# Reshaping a nanobody against bacterial acylphosphatase

The target is a bacterial acylphosphatase, a small enzyme that hydrolyzes acyl phosphates. The site spans a helix and neighboring strands.

Target sequence: MKAVRIVVAGLVQGVWYRASTRREAQRLNLSGWVRNLPDGRVEIQAQGPDQALEELIHWCHEGPPGARVTAVTVEPLAPEPQLCGFEVRY

Starting nanobody: QVQLVETGGGLVQAGGSLRLSCAASGRTFSEYAIAWFRQAPGTEREFVALIGRFGYALYADSVKGRFVISRDNDKNMAYLQMNSLKSEDTAIYYCGAMEDYYLGNVYDASAYAYWGQGTQVTVSS

The predicted pose of the binder on its target:
């Protein structure tokens, strides 16, 4: 099990990015959360198997229709074993 | 650690195709994301395409629909199929390797720990 912090820049708020991230993470059986940052970026914490994390990261570069992603930055995290499910945080 | 060597560059007419190869030596090729960058004279290296450990690909907007990146982990090779070439594709093409999970910003050359020596692609009218 690995964990990552993903920060997405571009036209990514107000375009259903968070809800779409939750749907993709749930499909991939990843745990974690997604939130909007005050500076207009989206922040994601995701944990699970390597291949599911790579698929989520790939999806993040595209995002939902209407999003325009200009950067995706990924950092390693220590896994949090208590996290289950994937939620939107406010 | 991985060592990378690019091949397949050359002179091609606009509208033509080339396939670049990135040969890797080292034990852990399958552990790396592989990317192609290019550099024209007087410019900085620019991201072209990346393929992840599990085969998911990303492309620069300027090459989407024309270039296809692929990998063969059994042969320790990555490939860049370049179709519908334009004069603005003229550059030295470099393959680079980054360890695990697209750490950092994959569009930034500084995210890549290992590089080949480059191969020249020249597209003529």
């Amino acid at each position: 099990m690995k964990a990552v912090r993903i920060v997405v820049a571009g036209l990514v708020q107000g375009v259903w990015y968070r809800a779409s991230t939750r749907r993709e993470a749930q499909r991939l059986n990843l745990s974690g959360w997604v939130r909007n940052l005050p500076d207009g970026r989206v922040e994601i914490q995701a944990q699970g198997p390597d291949q599911a994390l790579e698929e989520l990261i790939h999806w993040c570069h595209e995002g939902p229709p209407g999003a325009r992603v200009t950067a995706v930055t990924v950092e390693p995290l220590a896994p949090e074993p208590q996290l289950c499910g994937f939620e939107v945080r406010y | 650690q991985v060592q990378l060597v690019e091949t397949g560059g050359g002179l091609v007419q606009a509208g033509g195709s080339l396939r670049l190869s990135c040969a890797a030596s080292g034990r852990t090729f399958s552990e790396y994301a592989i990317a192609w960058f290019r550099q024209a004279p007087g410019t900085e290296r620019e991201f072209v395409a990346l393929i992840g450990r599990f085969g998911y690909a990303l492309y620069a907007d300027s090459v989407k629909g024309r270039f296809v990146i692929s990998r063969d982990n059994d042969k320790n090779m990555a490939y860049l199929q370049m179709n519908s070439l334009k004069s603005e594709d003229t550059a030295i093409y470099y393959c680079g390797a980054m360890e695990d999970y697209y750490l950092g910003n994959v569009y930034d050359a500084s995210a890549y720990a290992y590089w080949g020596q480059g191969t020249q692609v020249t597209v003529s009218s």

The target's helix offers acidic D50, E54 and E55, polar Q51, hydrophobic I57, and the rings of H58 and H61. Its strands add K2, V4 and V72 through P76. The nanobody initially engages the helix through CDR2, while CDR3 reaches target I57, H61 and P76. Numbering is sequential along each chain, not an antibody scheme.

Each step alters the running best and is compared with it. All structures, and all verdicts on whether a change helps binding, are computed rather than measured.

## Step 1: L58K and A111G

With L58K and A111G, predicted affinity falls sharply. Binder L58 rests against target H58 and H61, whereas binder A111 has no lasting contact. The variant cannot be placed reliably. A charged lysine may suit those rings poorly, though the changes are not tested separately.

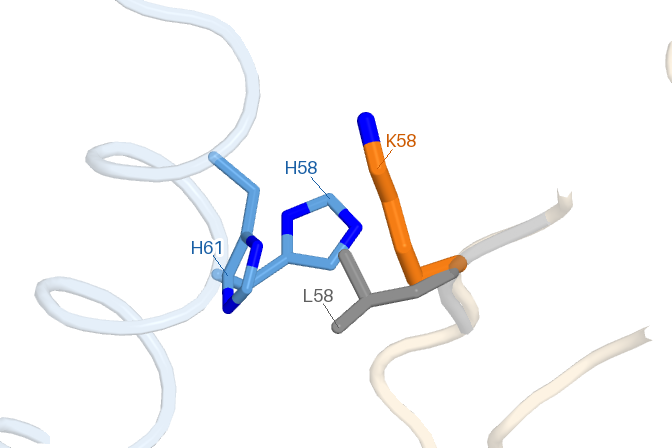
L58K overlaid on the earlier pose beside target H58 and H61, with the old side chain gray, the new one orange and target residues blue. Throughout, dashed lines are the polar contacts of just the one model drawn; the text follows the consensus of the predictions, so the two can differ.

## Step 2: R53K and Y107F

R53K with Y107F comes out ahead in the prediction and becomes the running best. Lysine preserves the salt bridge to target D50 and the backbone hydrogen bond to E54. Phenylalanine gives up a hydrogen bond to target H61 but still lies against it. Binder Y56 gains a backbone hydrogen bond to target E54, which may contribute.

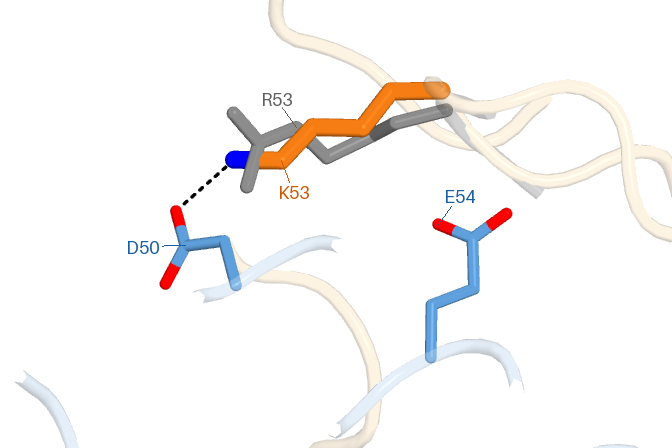
R53K beside target D50 and E54.

## Step 3: Y102W and L103I

Y102W and L103I raise predicted affinity, and both carry forward. Tyrosine covers target E54 and I57; the larger tryptophan also reaches H58 and H61. Isoleucine keeps leucine's contact with target P76. Broader coverage of the helix plausibly outweighs a lost hydrogen bond between binder Y101 and target D50.

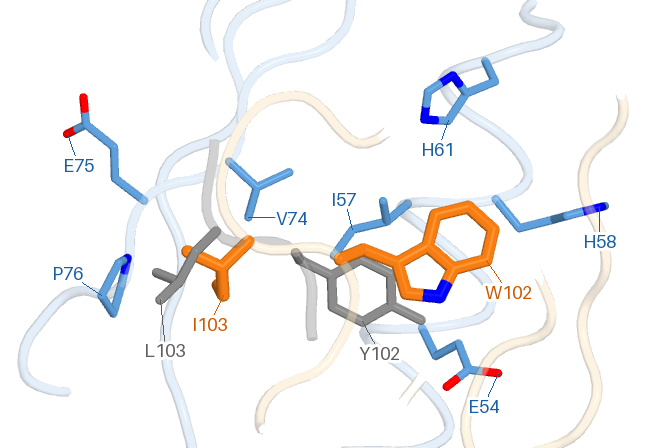
Y102W and L103I among target E54, I57, H58, H61 and V74 through P76.

## Step 4: G52F and K53R

Together, G52F and K53R land far behind in the prediction. Glycine only grazes target E54, while phenylalanine presses against E54 and H58. Arginine retains lysine's contacts. However, binder Y56 loses its backbone bond to target E54, and binder Y101 leaves target D50 and L53. The added ring may disturb its neighbors, so new contacts need not mean progress.

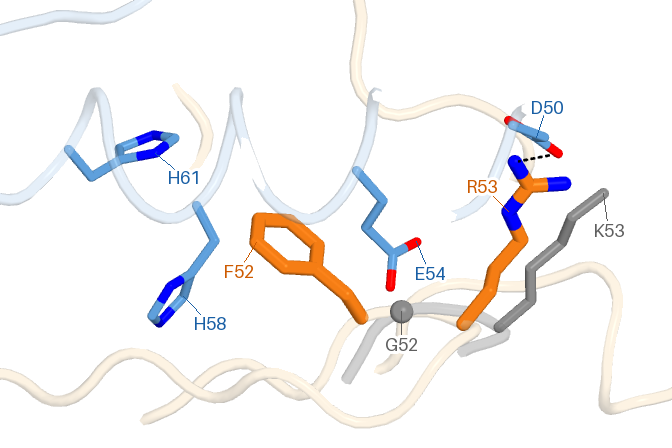
G52F and K53R with target D50, E54, H58 and H61.

## Step 5: F54P and A57L

F54P and A57L bring a large decrease in predicted affinity. Binder F54 lies across target D50, Q51 and E54, with a backbone hydrogen bond to E54; binder A57 makes one to target H58. No dependable pose emerges for the variant. Proline lacks both an aromatic ring and a backbone NH, a plausible cost, though leucine's bulk could also interfere.

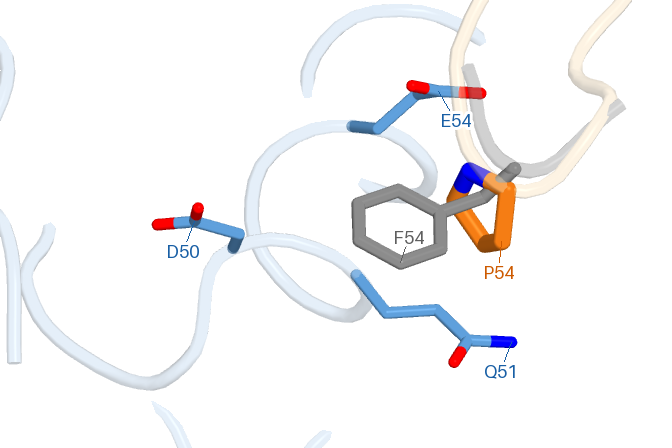
F54P overlaid on the earlier pose, near target D50, Q51 and E54.

## Step 6: K53R and G55L

With K53R and G55L, predicted affinity increases, giving a new running best. Arginine keeps the bonds to target D50 and E54, and the positive charge no longer sits close to target K2. Leucine retains glycine's backbone bond to target E54, while binder Y101 loses contact with target L53. Reduced repulsion may help, but the contacts reveal no role for leucine's side chain.

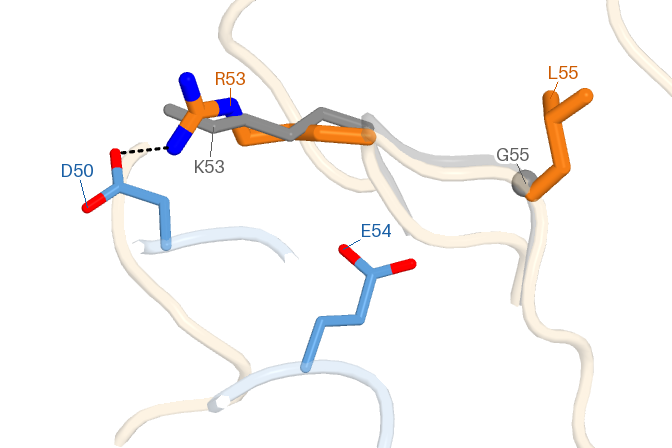
K53R and G55L beside target D50 and E54.

## Step 7: R53I and L55V

R53I plus L55V comes out behind in the prediction. Isoleucine keeps the backbone bond to target E54 but cannot form a salt bridge with D50. Valine loses leucine's backbone bond and merely brushes target E54, perhaps because branching near the backbone strains the loop. Either loss could matter.

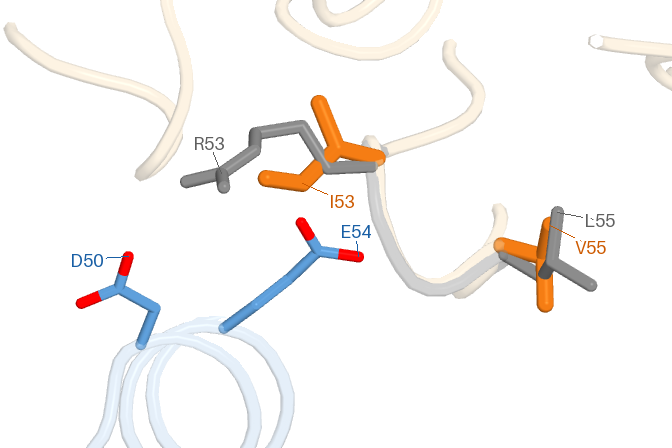
R53I and L55V next to target D50 and E54.

## Step 8: R53L and W102R

After R53L and W102R, predicted affinity drops steeply. The changes remove the charge that pairs with target D50 and the ring that spans E54, I57, H58 and H61. The new pose is uncertain, but a flexible arginine seems a poor substitute for tryptophan's broad face.

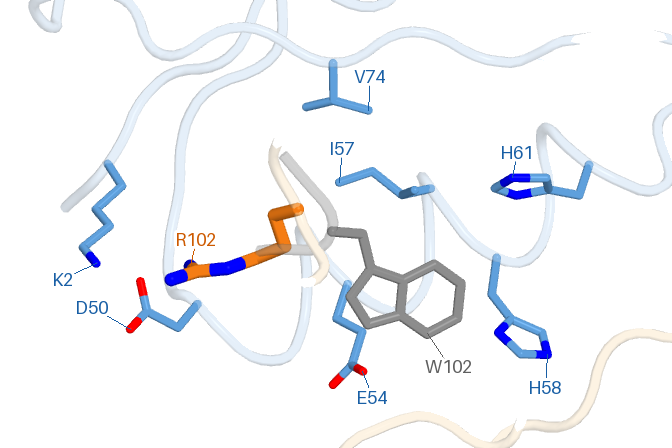
W102R with target residues including E54, I57, H58 and H61.

## Step 9: W102L and G104L

W102L and G104L leave the design far behind in the prediction. Leucine offers the helix less surface than tryptophan does. Binder G104 hydrogen-bonds to target V74, backbone to backbone, a close approach that a side chain might obstruct. Without a trustworthy pose, both explanations remain tentative.

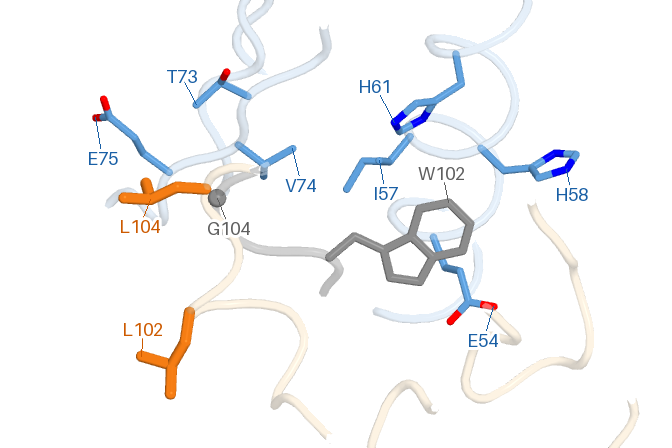
W102L and G104L overlaid on the earlier pose, with target E54, I57, H58, H61 and T73 through E75.

## Step 10: Y101R and G104H

Y101R and G104H lower predicted affinity. Tyrosine touches target K2 and hydrogen-bonds to D50; arginine forms a salt bridge with D50 but brings like charge near K2. Histidine replaces glycine's backbone bond to target V74 with packing. The pose shifts, adding contacts with target Q51 and E62, but binder R53 loses its salt bridge, and binder R53 and F54 lose their backbone bonds to target E54. The gains apparently fail to repay these losses.

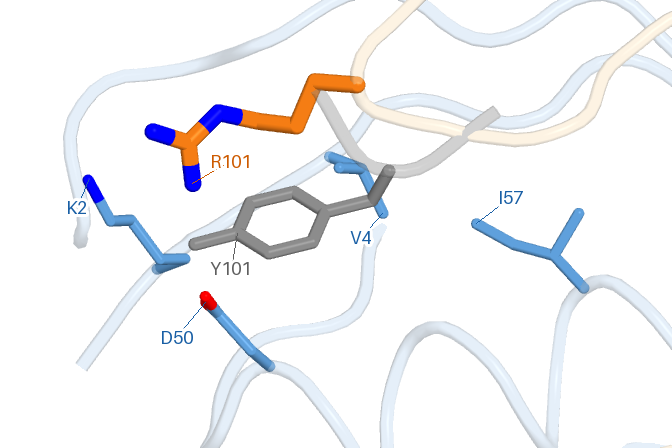
Y101R among target K2, V4, D50 and I57.

## Step 11: R53N and F54W

With R53N and F54W, predicted affinity decreases greatly. Asparagine forfeits the salt bridge to target D50, and tryptophan touches Q51 and E54 but no longer D50. Binder W102 gains a hydrogen bond to target E54 as binder Y56 loses its backbone bond there. Reduced engagement of D50 is a plausible cause.

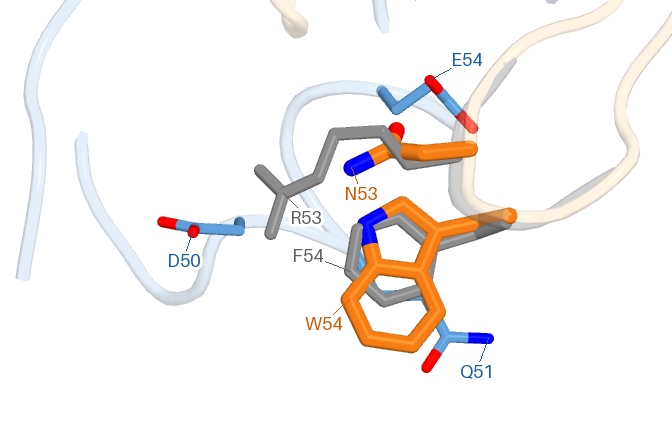
R53N and F54W beside target D50, Q51 and E54.

## Step 12: F54L and Y101H

F54L combined with Y101H trails the running best by a wide margin in the prediction. Both original rings lie against target D50, and both replacements are smaller. They may cover this end of the helix less well, although the variant's placement is too uncertain to tell.

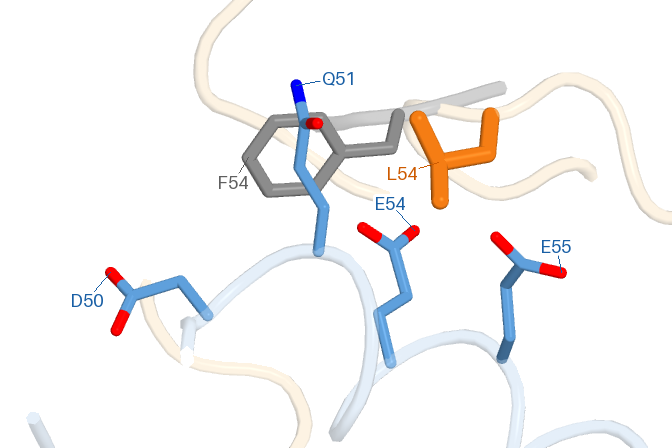
F54L with target D50, Q51, E54 and E55.

## Step 13: F54R and L55T

F54R and L55T send predicted affinity sharply down. Arginine keeps contact with target Q51 and forms a salt bridge with E54, as binder R53 now does too. Yet threonine makes no stable contact, and binder positions 54, 55 and 56 all lose their backbone bonds to target E54. Charge pairing seems unable to replace that network.

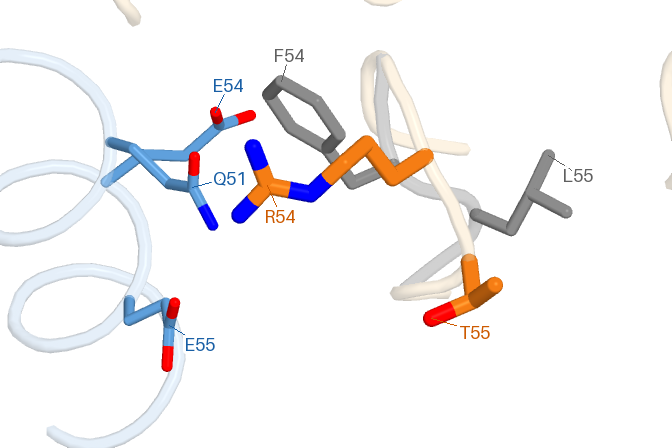
F54R and L55T near target Q51, E54 and E55, with the old binder overlaid on the new pose.

## Step 14: Y56F and F107I

Y56F and F107I leave predicted affinity about level, and neither is kept. Phenylalanine loses the hydrogen bond to target E55 but preserves tyrosine's packing and backbone bond. Isoleucine lets go of target H61, and binder L58 leaves target H58. The lost contacts appear to contribute little here.

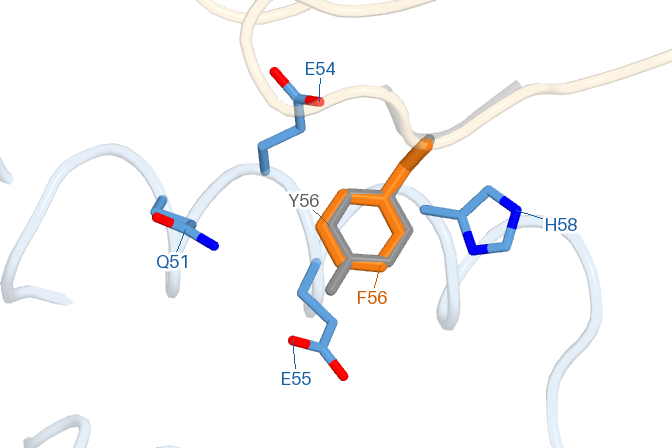
Y56F among target Q51, E54, E55 and H58.

## Step 15: Y101F and F107L

With Y101F and F107L, the prediction is roughly unchanged, so the running best stands. Phenylalanine loses the hydrogen bond to target D50 but still touches K2 and D50, and adds E54. Leucine only skims target H61, where the ring it replaces makes steady contact. The hydroxyl of binder Y101 looks dispensable.

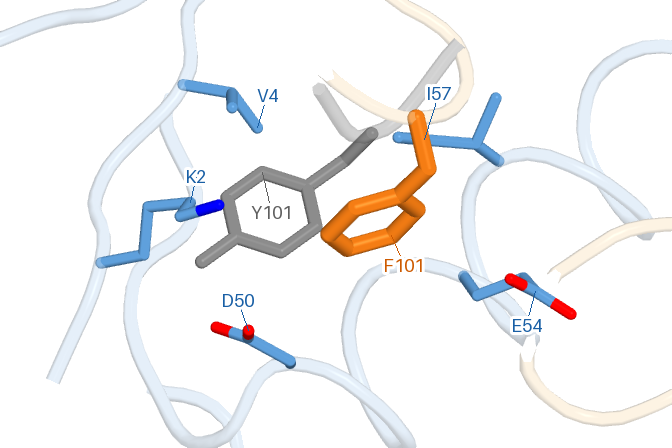
Y101F with target K2, V4, D50, E54 and I57.

## Step 16: F54L and Y101K

F54L and Y101K cause a large fall in predicted affinity. Both rings bordering target D50 are removed, and no reliable pose results. Lysine might repel target K2, but F54L, shared with step 12, is also a suspect.

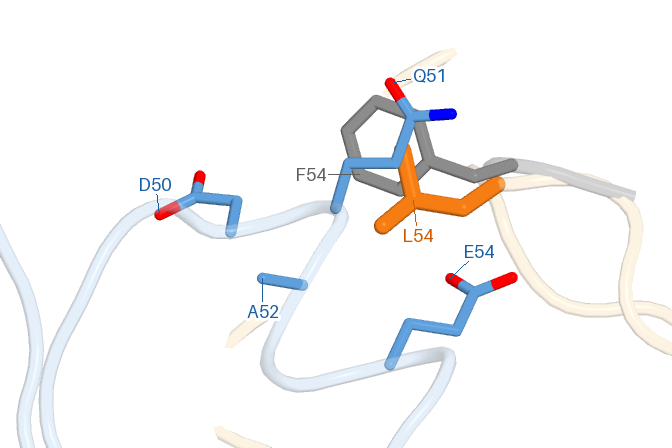
F54L overlaid on the earlier pose, beside target D50, Q51, A52 and E54.

## What this target wants from a binder

The overall best is the design from step 6, far ahead of the start in predicted affinity and with a confidently modelled interface. It carries G55L, Y102W, L103I and Y107F, with position 53 back to arginine.

Final nanobody: QVQLVETGGGLVQAGGSLRLSCAASGRTFSEYAIAWFRQAPGTEREFVALIGRFLYALYADSVKGRFVISRDNDKNMAYLQMNSLKSEDTAIYYCGAMEDYWIGNVFDASAYAYWGQGTQVTVSS

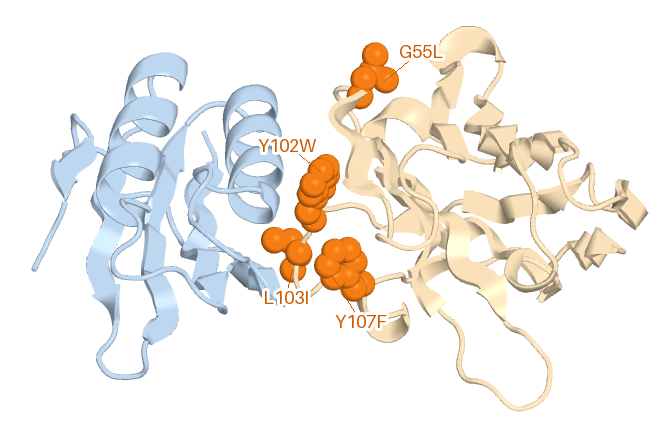
The final complex, with the target pale blue, the binder pale orange and side chains that differ from the start as orange spheres.

Because changes come in pairs, preferences at single positions are inferences. In CDR2, the predictions favor a positive side chain at binder position 53 facing target D50, phenylalanine at 54, and a loop that preserves backbone hydrogen bonds to target E54 and H58. Leucine fits at binder positions 55 and 58, and either tyrosine or phenylalanine at 56.

In CDR3, they favor tyrosine or phenylalanine at 101, tryptophan at 102 across the helix, an aliphatic residue at 103 against target V74 and P76, and glycine at 104 beside the strand. Position 107 tolerates several hydrophobic residues.

The predictions disfavor designs that add bulk at binder positions 52, 57 or 104, neutralize 53, put valine or threonine at 55, or introduce charge at 54, 58, 101 or 102. Although the site is acidic, they favor close packing and intact backbone hydrogen bonds over additional positive charge.